Target, the bacterial very short patch repair endonuclease: MDSLSPEHRSWNMSRIRGGDTKPELRLRSLLHRAGYRFRLHAKDLPGKPDIVLPRFRTAIFVNGCFWHRHPGCRFATTPSTRPEFWQTKFNGNVERDARNQATLEAAGWQVMVVWECELKSGPEAVLERVRSALREVA

Starting design, an 85-residue minibinder: QEEELSEDEEDDLSIFRRHLREAVEKLREFIEEKGGNPTREELEEFAEALIELMREALRRDFNPESRRFRRAYREFARYLRRAAQ

The site centred on an aromatic patch of the target, made of Phe66, Trp67, Phe85 and Trp86. Beside it ran the Pro79–Ser80–Thr81 loop, and around it lay charged residues such as Lys22, Glu24, Arg82, Arg96 and Glu116. The binder met this surface with the first two of its three helices. All structures and outcomes described here were predicted by a model, and none was measured.

The first candidate, R68K+R82N, changed two arginines in the binder's third helix that had no stable contact with the target. Its predicted interaction was about as strong as that of the starting design, which remained the current lead. Binder Lys68 found no partner and Asn82 only grazed target Leu4, so neither position seemed to contribute much.

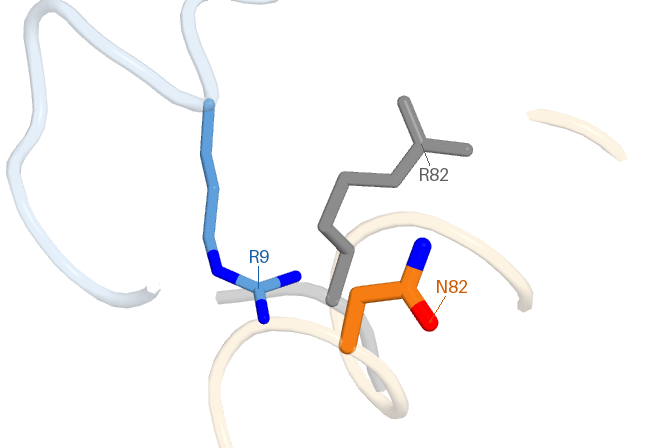
R82N near target Arg9, with the old side chain in gray, the new one in orange and the target in blue. Here and below, any dashes link polar atoms that lie close in one sampled model; the text follows the consensus of the predictions, so the two can differ.

F16M+E29D+E56Q altered three binder contacts: Phe16 lay against target Trp11, Glu29 formed a salt bridge with target Arg96, and Glu56 hydrogen-bonded to target Ser80 and Thr81. The combination severely impaired predicted binding. The binder could no longer be placed reliably, and any of the three mutations might have been responsible.

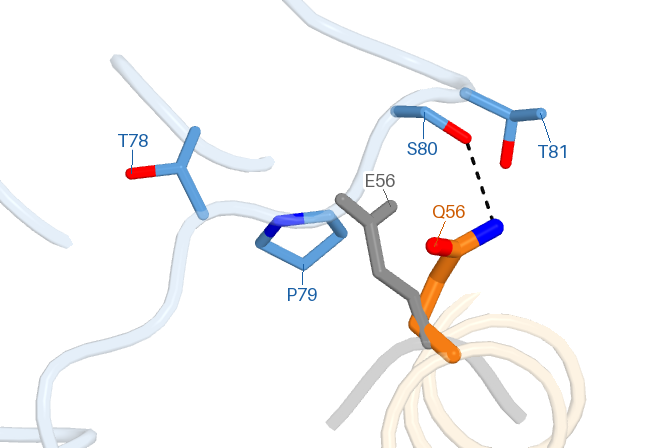
E56Q beside target Thr78, Pro79, Ser80 and Thr81.

D12E+E56D+A83Y shortened the same Glu56 and changed two binder residues without steady partners. Its predicted binding outperformed the starting design, making it the current lead. Binder Asp56 kept the hydrogen bonds to target Ser80, gave up the one to Thr81 and added packing against Phe66. The shorter acid may have fitted this loop more snugly, although its effect was not isolated.

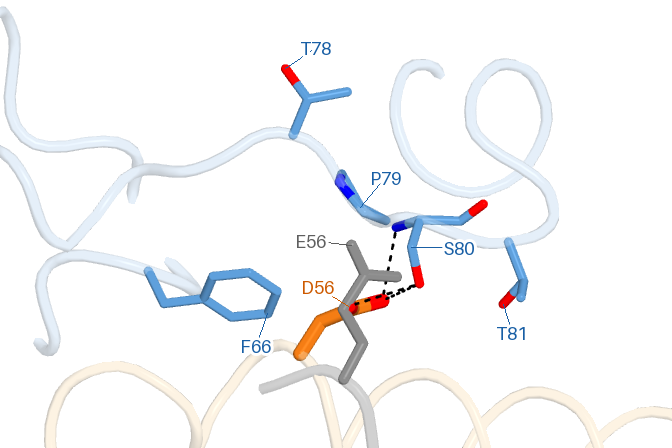
E56D with target Phe66 and the loop from Thr78 to Thr81.

In R17K+E29R, the binder residues replaced were Arg17, which brushed target Arg15 and Asp20, and Glu29, originally paired with target Arg96. The prediction placed it far below the current lead, with no dependable pose. Turning an acid into an arginine near Arg96 plausibly exchanged attraction for repulsion, though R17K may have contributed.

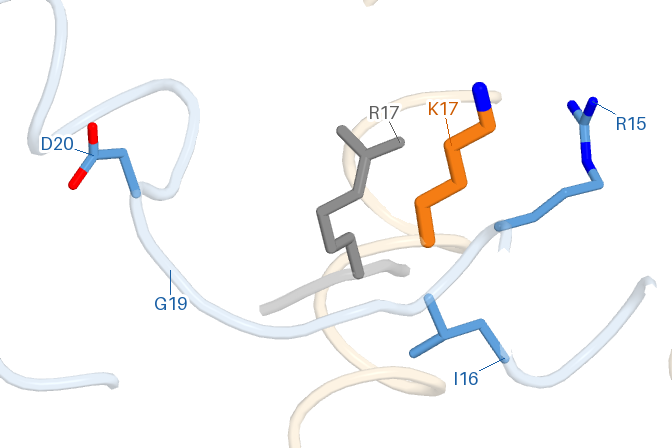
R17K near target Arg15, Ile16, Gly19 and Asp20.

F62L+Q85R changed two binder loop residues that had no lasting hold on the target. The pair was roughly neutral for predicted affinity and was not kept. Neither new side chain engaged the target, which probably explained the indifference.

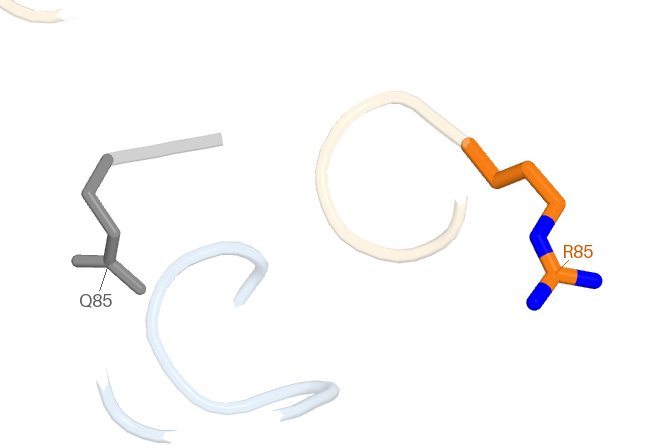
Q85R, with no target residue near enough to draw.

S14E+L53I involved binder Ser14, hydrogen-bonded to the backbone of target Lys22, and binder Leu53, nestled among target Phe66, Trp67, Pro79, Trp86 and Phe90. The modelled interaction lost a great deal of strength against the current lead. The binder shifted, its Glu14 lacked the backbone bond, and its Ile53 no longer reached target Trp67 or Phe90. Isoleucine branches closer to the backbone than leucine and may have filled the patch poorly, but either mutation could have done the damage.

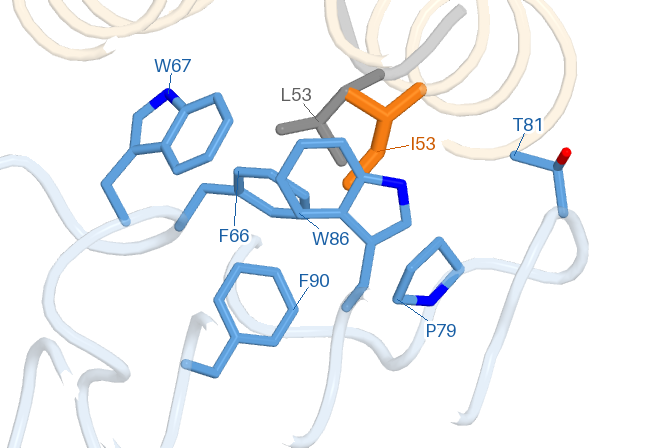
L53I among target Phe66, Trp67, Pro79, Trp86 and Phe90.

E22V+A23E replaced two binder neighbours resting on target Trp67, of which Glu22 also hydrogen-bonded to target His68. This greatly impaired predicted binding and left no trustworthy pose. Valine cannot make that side-chain bond, and a glutamate in alanine's place probably crowded the tryptophan with a charged group.

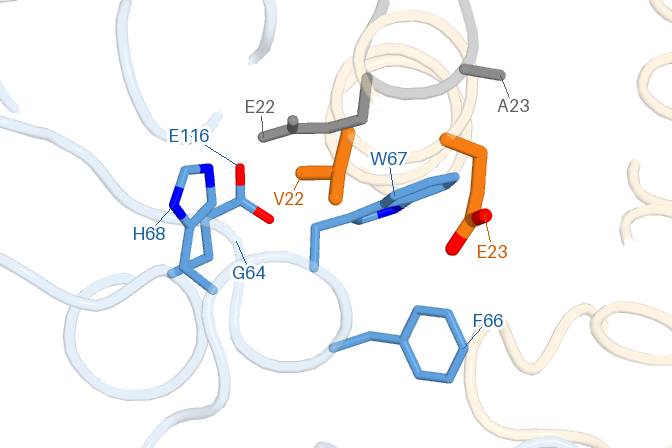
E22V+A23E around target Phe66, Trp67 and His68.

D56G stripped away the binder side chain that touched target Phe66 and Pro79 and bonded to Ser80. Its computed binding fell far short of the current lead, and its placement became uncertain. This single mutation showed that position 56 mattered, probably through its grip on the loop, although glycine can also loosen a helix.

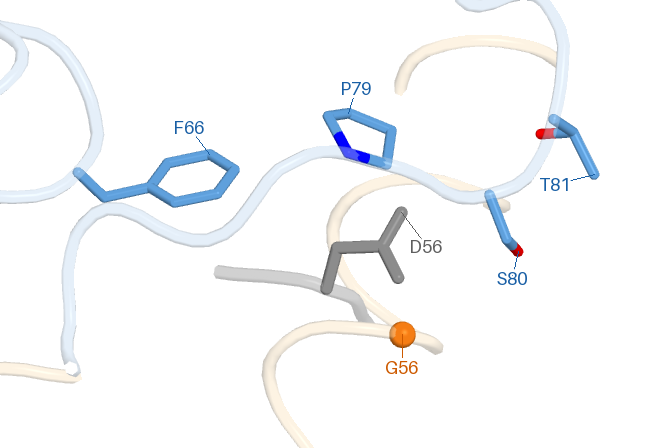
D56G beside target Phe66, Pro79, Ser80 and Thr81.

E2N+F76V changed residues near the binder's amino terminus and in its third helix, neither in steady contact with the target. The prediction put it about level with the current lead, which stayed. Binder Asn2 merely skimmed target Arg15 and binder Val76 found no partner, suggesting that both were peripheral.

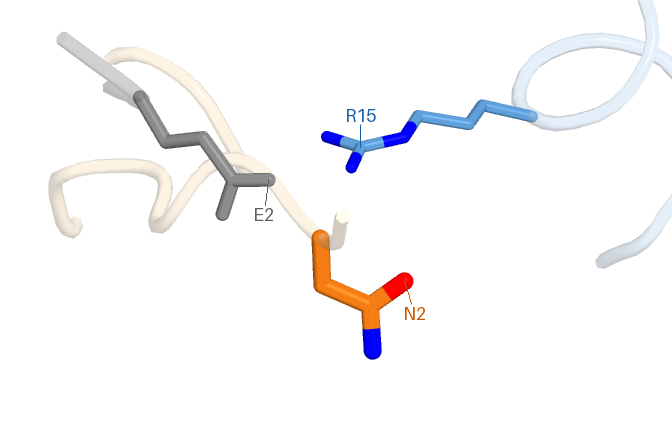
E2N near target Arg15.

E2Q+R17P changed the uninvolved Glu2 again, along with binder Arg17, which lightly touched target Arg15 and Asp20. These mutations sharply reduced predicted affinity, and no reliable pose emerged. Since position 2 had tolerated a similar amide, the likelier cause was proline distorting the first helix at this point.

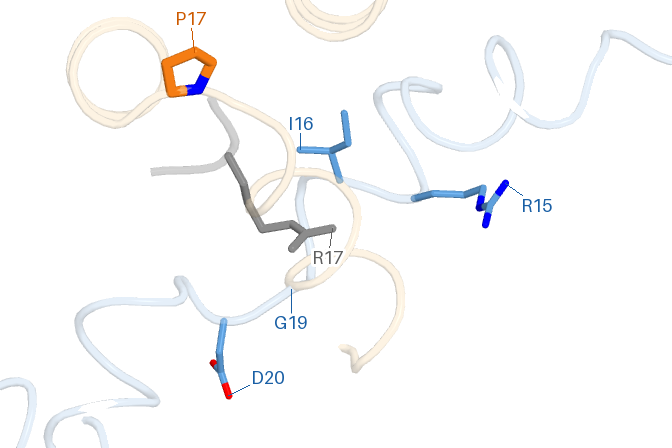
R17P overlaid near target Arg15, Ile16, Gly19 and Asp20.

R17E+E52D reversed the charge of that same Arg17 and shortened binder Glu52, the salt-bridge partner of target Arg82. The predicted interaction gained strength, and this became the current lead. Binder Asp52 kept its bridge and packed against target Thr81, while binder Glu17 had no steady contact. The pose shifted, pairing binder Glu7 and Asp8 with target Arg26 and Lys120, respectively, but parting binder Asp11 from target Lys22. Removing a positive charge near target Arg15 may have helped, though the two mutations were not separated.

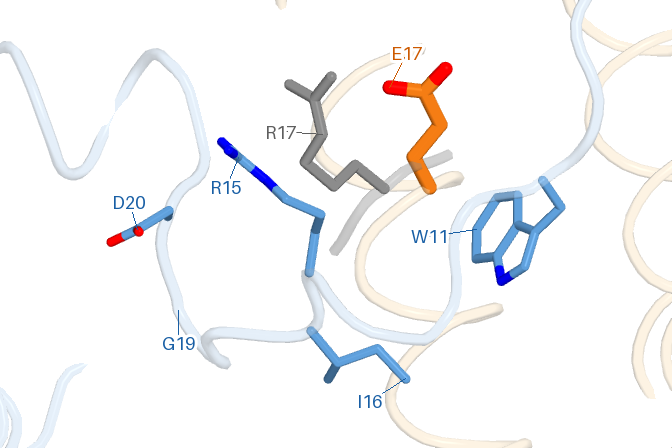
R17E near target Trp11, Arg15, Ile16 and Asp20.

E48H+L53K+A72G changed binder Leu53 in the aromatic patch, together with binder Glu48, which grazed target Arg82, and binder Ala72, which had no partner. It impaired predicted binding relative to the current lead. Binder Lys53 still lay against the aromatic rings but lost target Pro79, and a shift in pose broke the new bridges to target Arg26 and Lys120. Lysine's carbon chain can partly imitate leucine, but its charge probably suited the patch poorly.

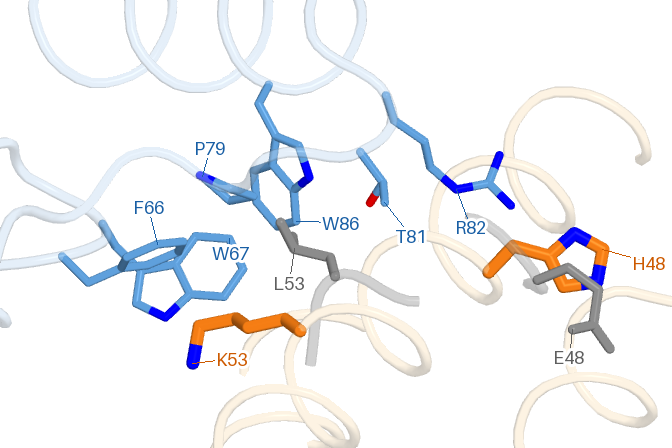
E48H+L53K with target Phe66, Trp67, Pro79, Arg82 and Trp86.

L50K replaced a binder leucine that leaned on target Trp86. Its modelled binding underperformed the current lead by a wide margin, with no convincing pose. The likely reason was the cost of taking a charged group out of water and burying it at a hydrophobic contact.

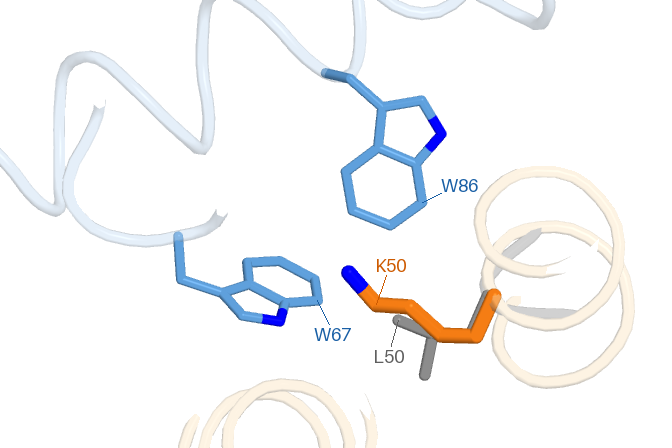
L50K overlaid beside target Trp67 and Trp86.

H19P+K26Q+D61S affected three binder contacts. His19 touched target Phe66 and made a backbone hydrogen bond to Trp67; Lys26 met target Trp67 and Asn93, close to the like charge of Arg96; and Asp61 bonded to target Arg74 and Thr77. The prediction placed this candidate below the current lead. In a different pose, binder Pro19 kept the histidine's contacts and Gln26 added a bond to target Lys89, but binder Ser61 held nothing. That lost anchor may have been responsible, as may helix strain from the proline.

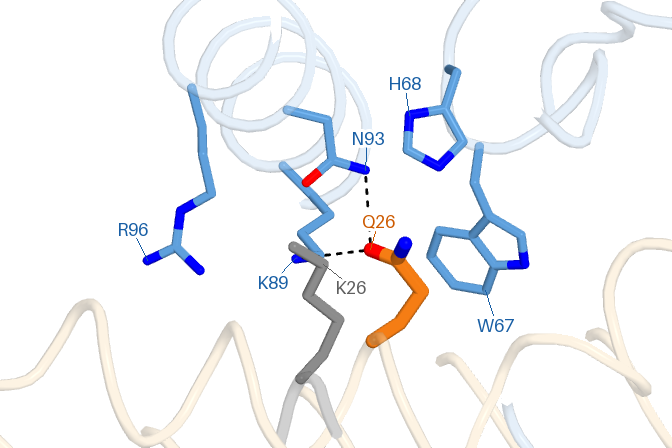
K26Q among target Trp67, Lys89, Asn93 and Arg96.

H19G+D61L again replaced binder His19, beside target Phe66 and Trp67, and binder Asp61, bonded to target Arg74 and Thr77. The pair greatly reduced predicted affinity and left the pose unresolved. Leucine offers no side-chain hydrogen bond and glycine may have weakened the helix, so the blame could not be assigned.

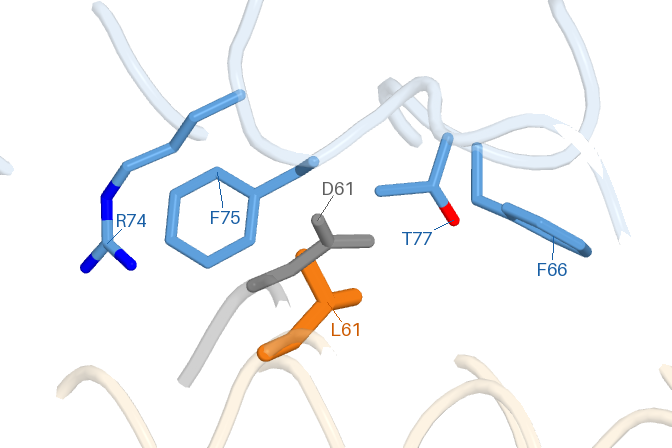
D61L near target Phe66, Arg74, Phe75 and Thr77.

R18Q+D61H changed Asp61 alongside binder Arg18, which touched target Thr21, bonded to the Val62 backbone and formed a salt bridge with Glu116. The computed interaction lost strength against the current lead. Binder Gln18 and His61 still packed against target Thr21 and Thr77, respectively, but their polar bonds were gone. Simple contact apparently could not replace those interactions.

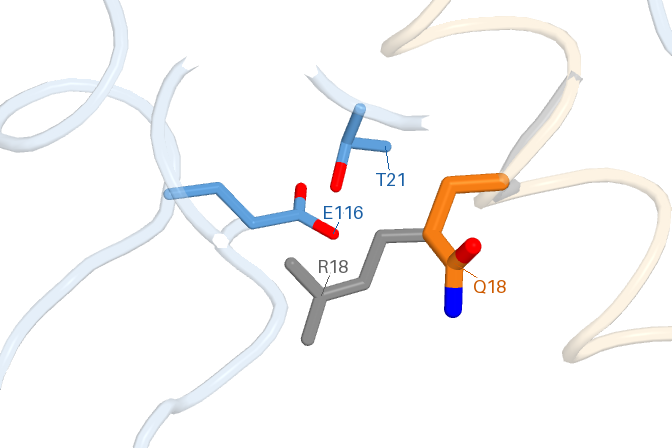
R18Q with target Thr21 and Glu116.

E75D shortened an acid in the binder's third helix that had no steady target contact. It improved predicted binding and became the current lead. Binder Asp75 only grazed target Asn12, while binder Arg21 and Leu53 gained packing against target Arg17 and Thr81, respectively. These small changes did not clearly explain the gain.

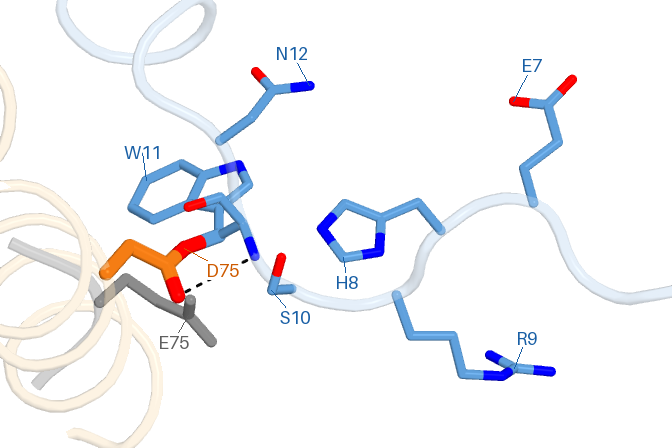
E75D beside the target stretch from Glu7 to Asn12.

D8A+R18V replaced binder Asp8, paired with target Lys120, and binder Arg18, which now bridged to target Glu24 and still bonded to the Val62 backbone. Its predicted binding underperformed the current lead. Binder Ala8 lost contact, Val18 offered only packing against target Thr21, Pro23 and Glu116, and the bridges to target Arg26 also disappeared. The loss of charge pairing along the first helix was the probable cause.

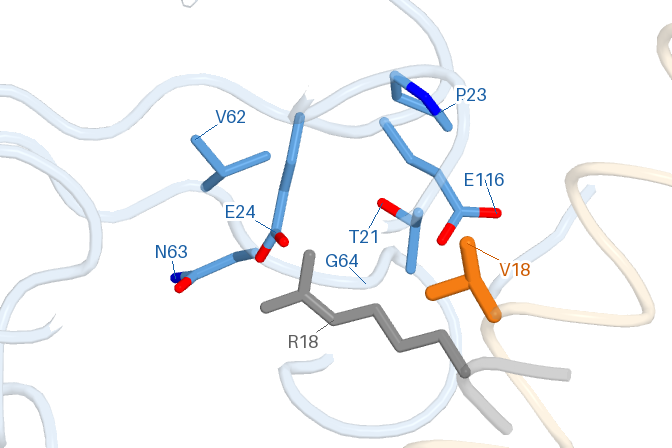
R18V among target Thr21, Pro23, Glu24, Val62 and Glu116.

I15M+R60K changed binder Ile15, packed against target Thr21, Phe75, Glu116 and Lys120, and binder Arg60, bonded to target Thr77 and the Thr78 backbone. The prediction placed it above the current lead, and both mutations were kept. Binder Met15 exchanged target Thr21 for Pro23, while binder Lys60 kept the backbone bond and traded target Thr77 for Ser80. Flexible methionine may have fitted its pocket better, or lysine may have better matched the loop.

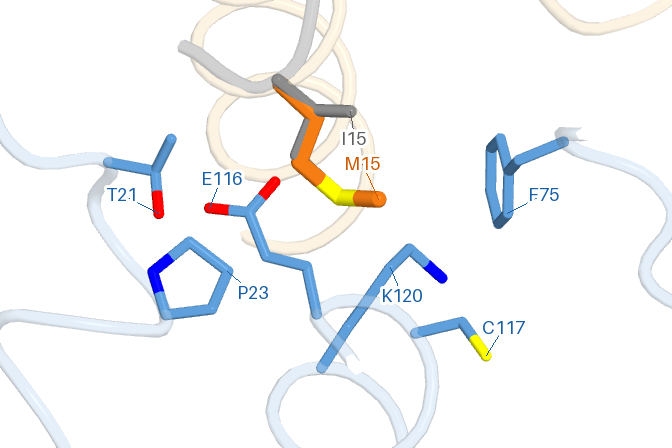
I15M among target Thr21, Pro23, Phe75, Glu116 and Lys120.

That candidate was the best overall. It carried D12E+I15M+R17E+E52D+E56D+R60K+E75D+A83Y, had a confidently modelled interface, and was predicted to bind far better than the starting design.

Final design: QEEELSEDEEDELSMFERHLREAVEKLREFIEEKGGNPTREELEEFAEALIDLMRDALRKDFNPESRRFRRAYRDFARYLRRYAQ

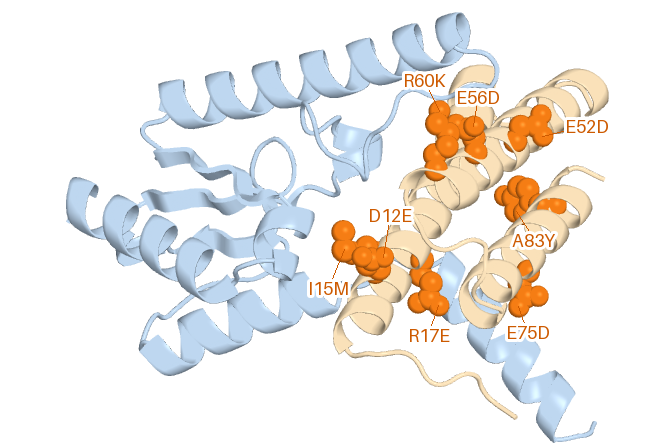
The final complex, with the target in pale blue, the binder in pale orange and the side chains that differ from the start as orange spheres.

At the centre of this site, the predictions favored uncharged, well-fitted packing on target Phe66, Trp67 and Trp86. Binder Leu50 and Leu53 supplied it, supported by Ala23, Phe46, Met54 and Ala57. Along the target loop from Arg74 to Arg82, they favored short acids at binder positions 52, 56 and 61, with a hydrogen-bond donor such as lysine at 60.

On the binder's first helix, the preferred design matched the local charges of the target. Acids at 7, 8, 11, 12 and 17 faced basic target residues, while binder Arg18 paired with target Glu24 and Glu116. Binder Ser14 bonded to the target backbone, and Met15 added flexible hydrophobic packing.

The predictions disfavored lysine in the aromatic patch and glycine at 56. Candidates also fared worse when they put proline or glycine into the first helix, put isoleucine at 53, or replaced binder Arg18, Glu29 or Asp61, although those mutations always came with others. Changes confined to positions without steady contacts generally did little, apart from the predicted gain with aspartate at 75.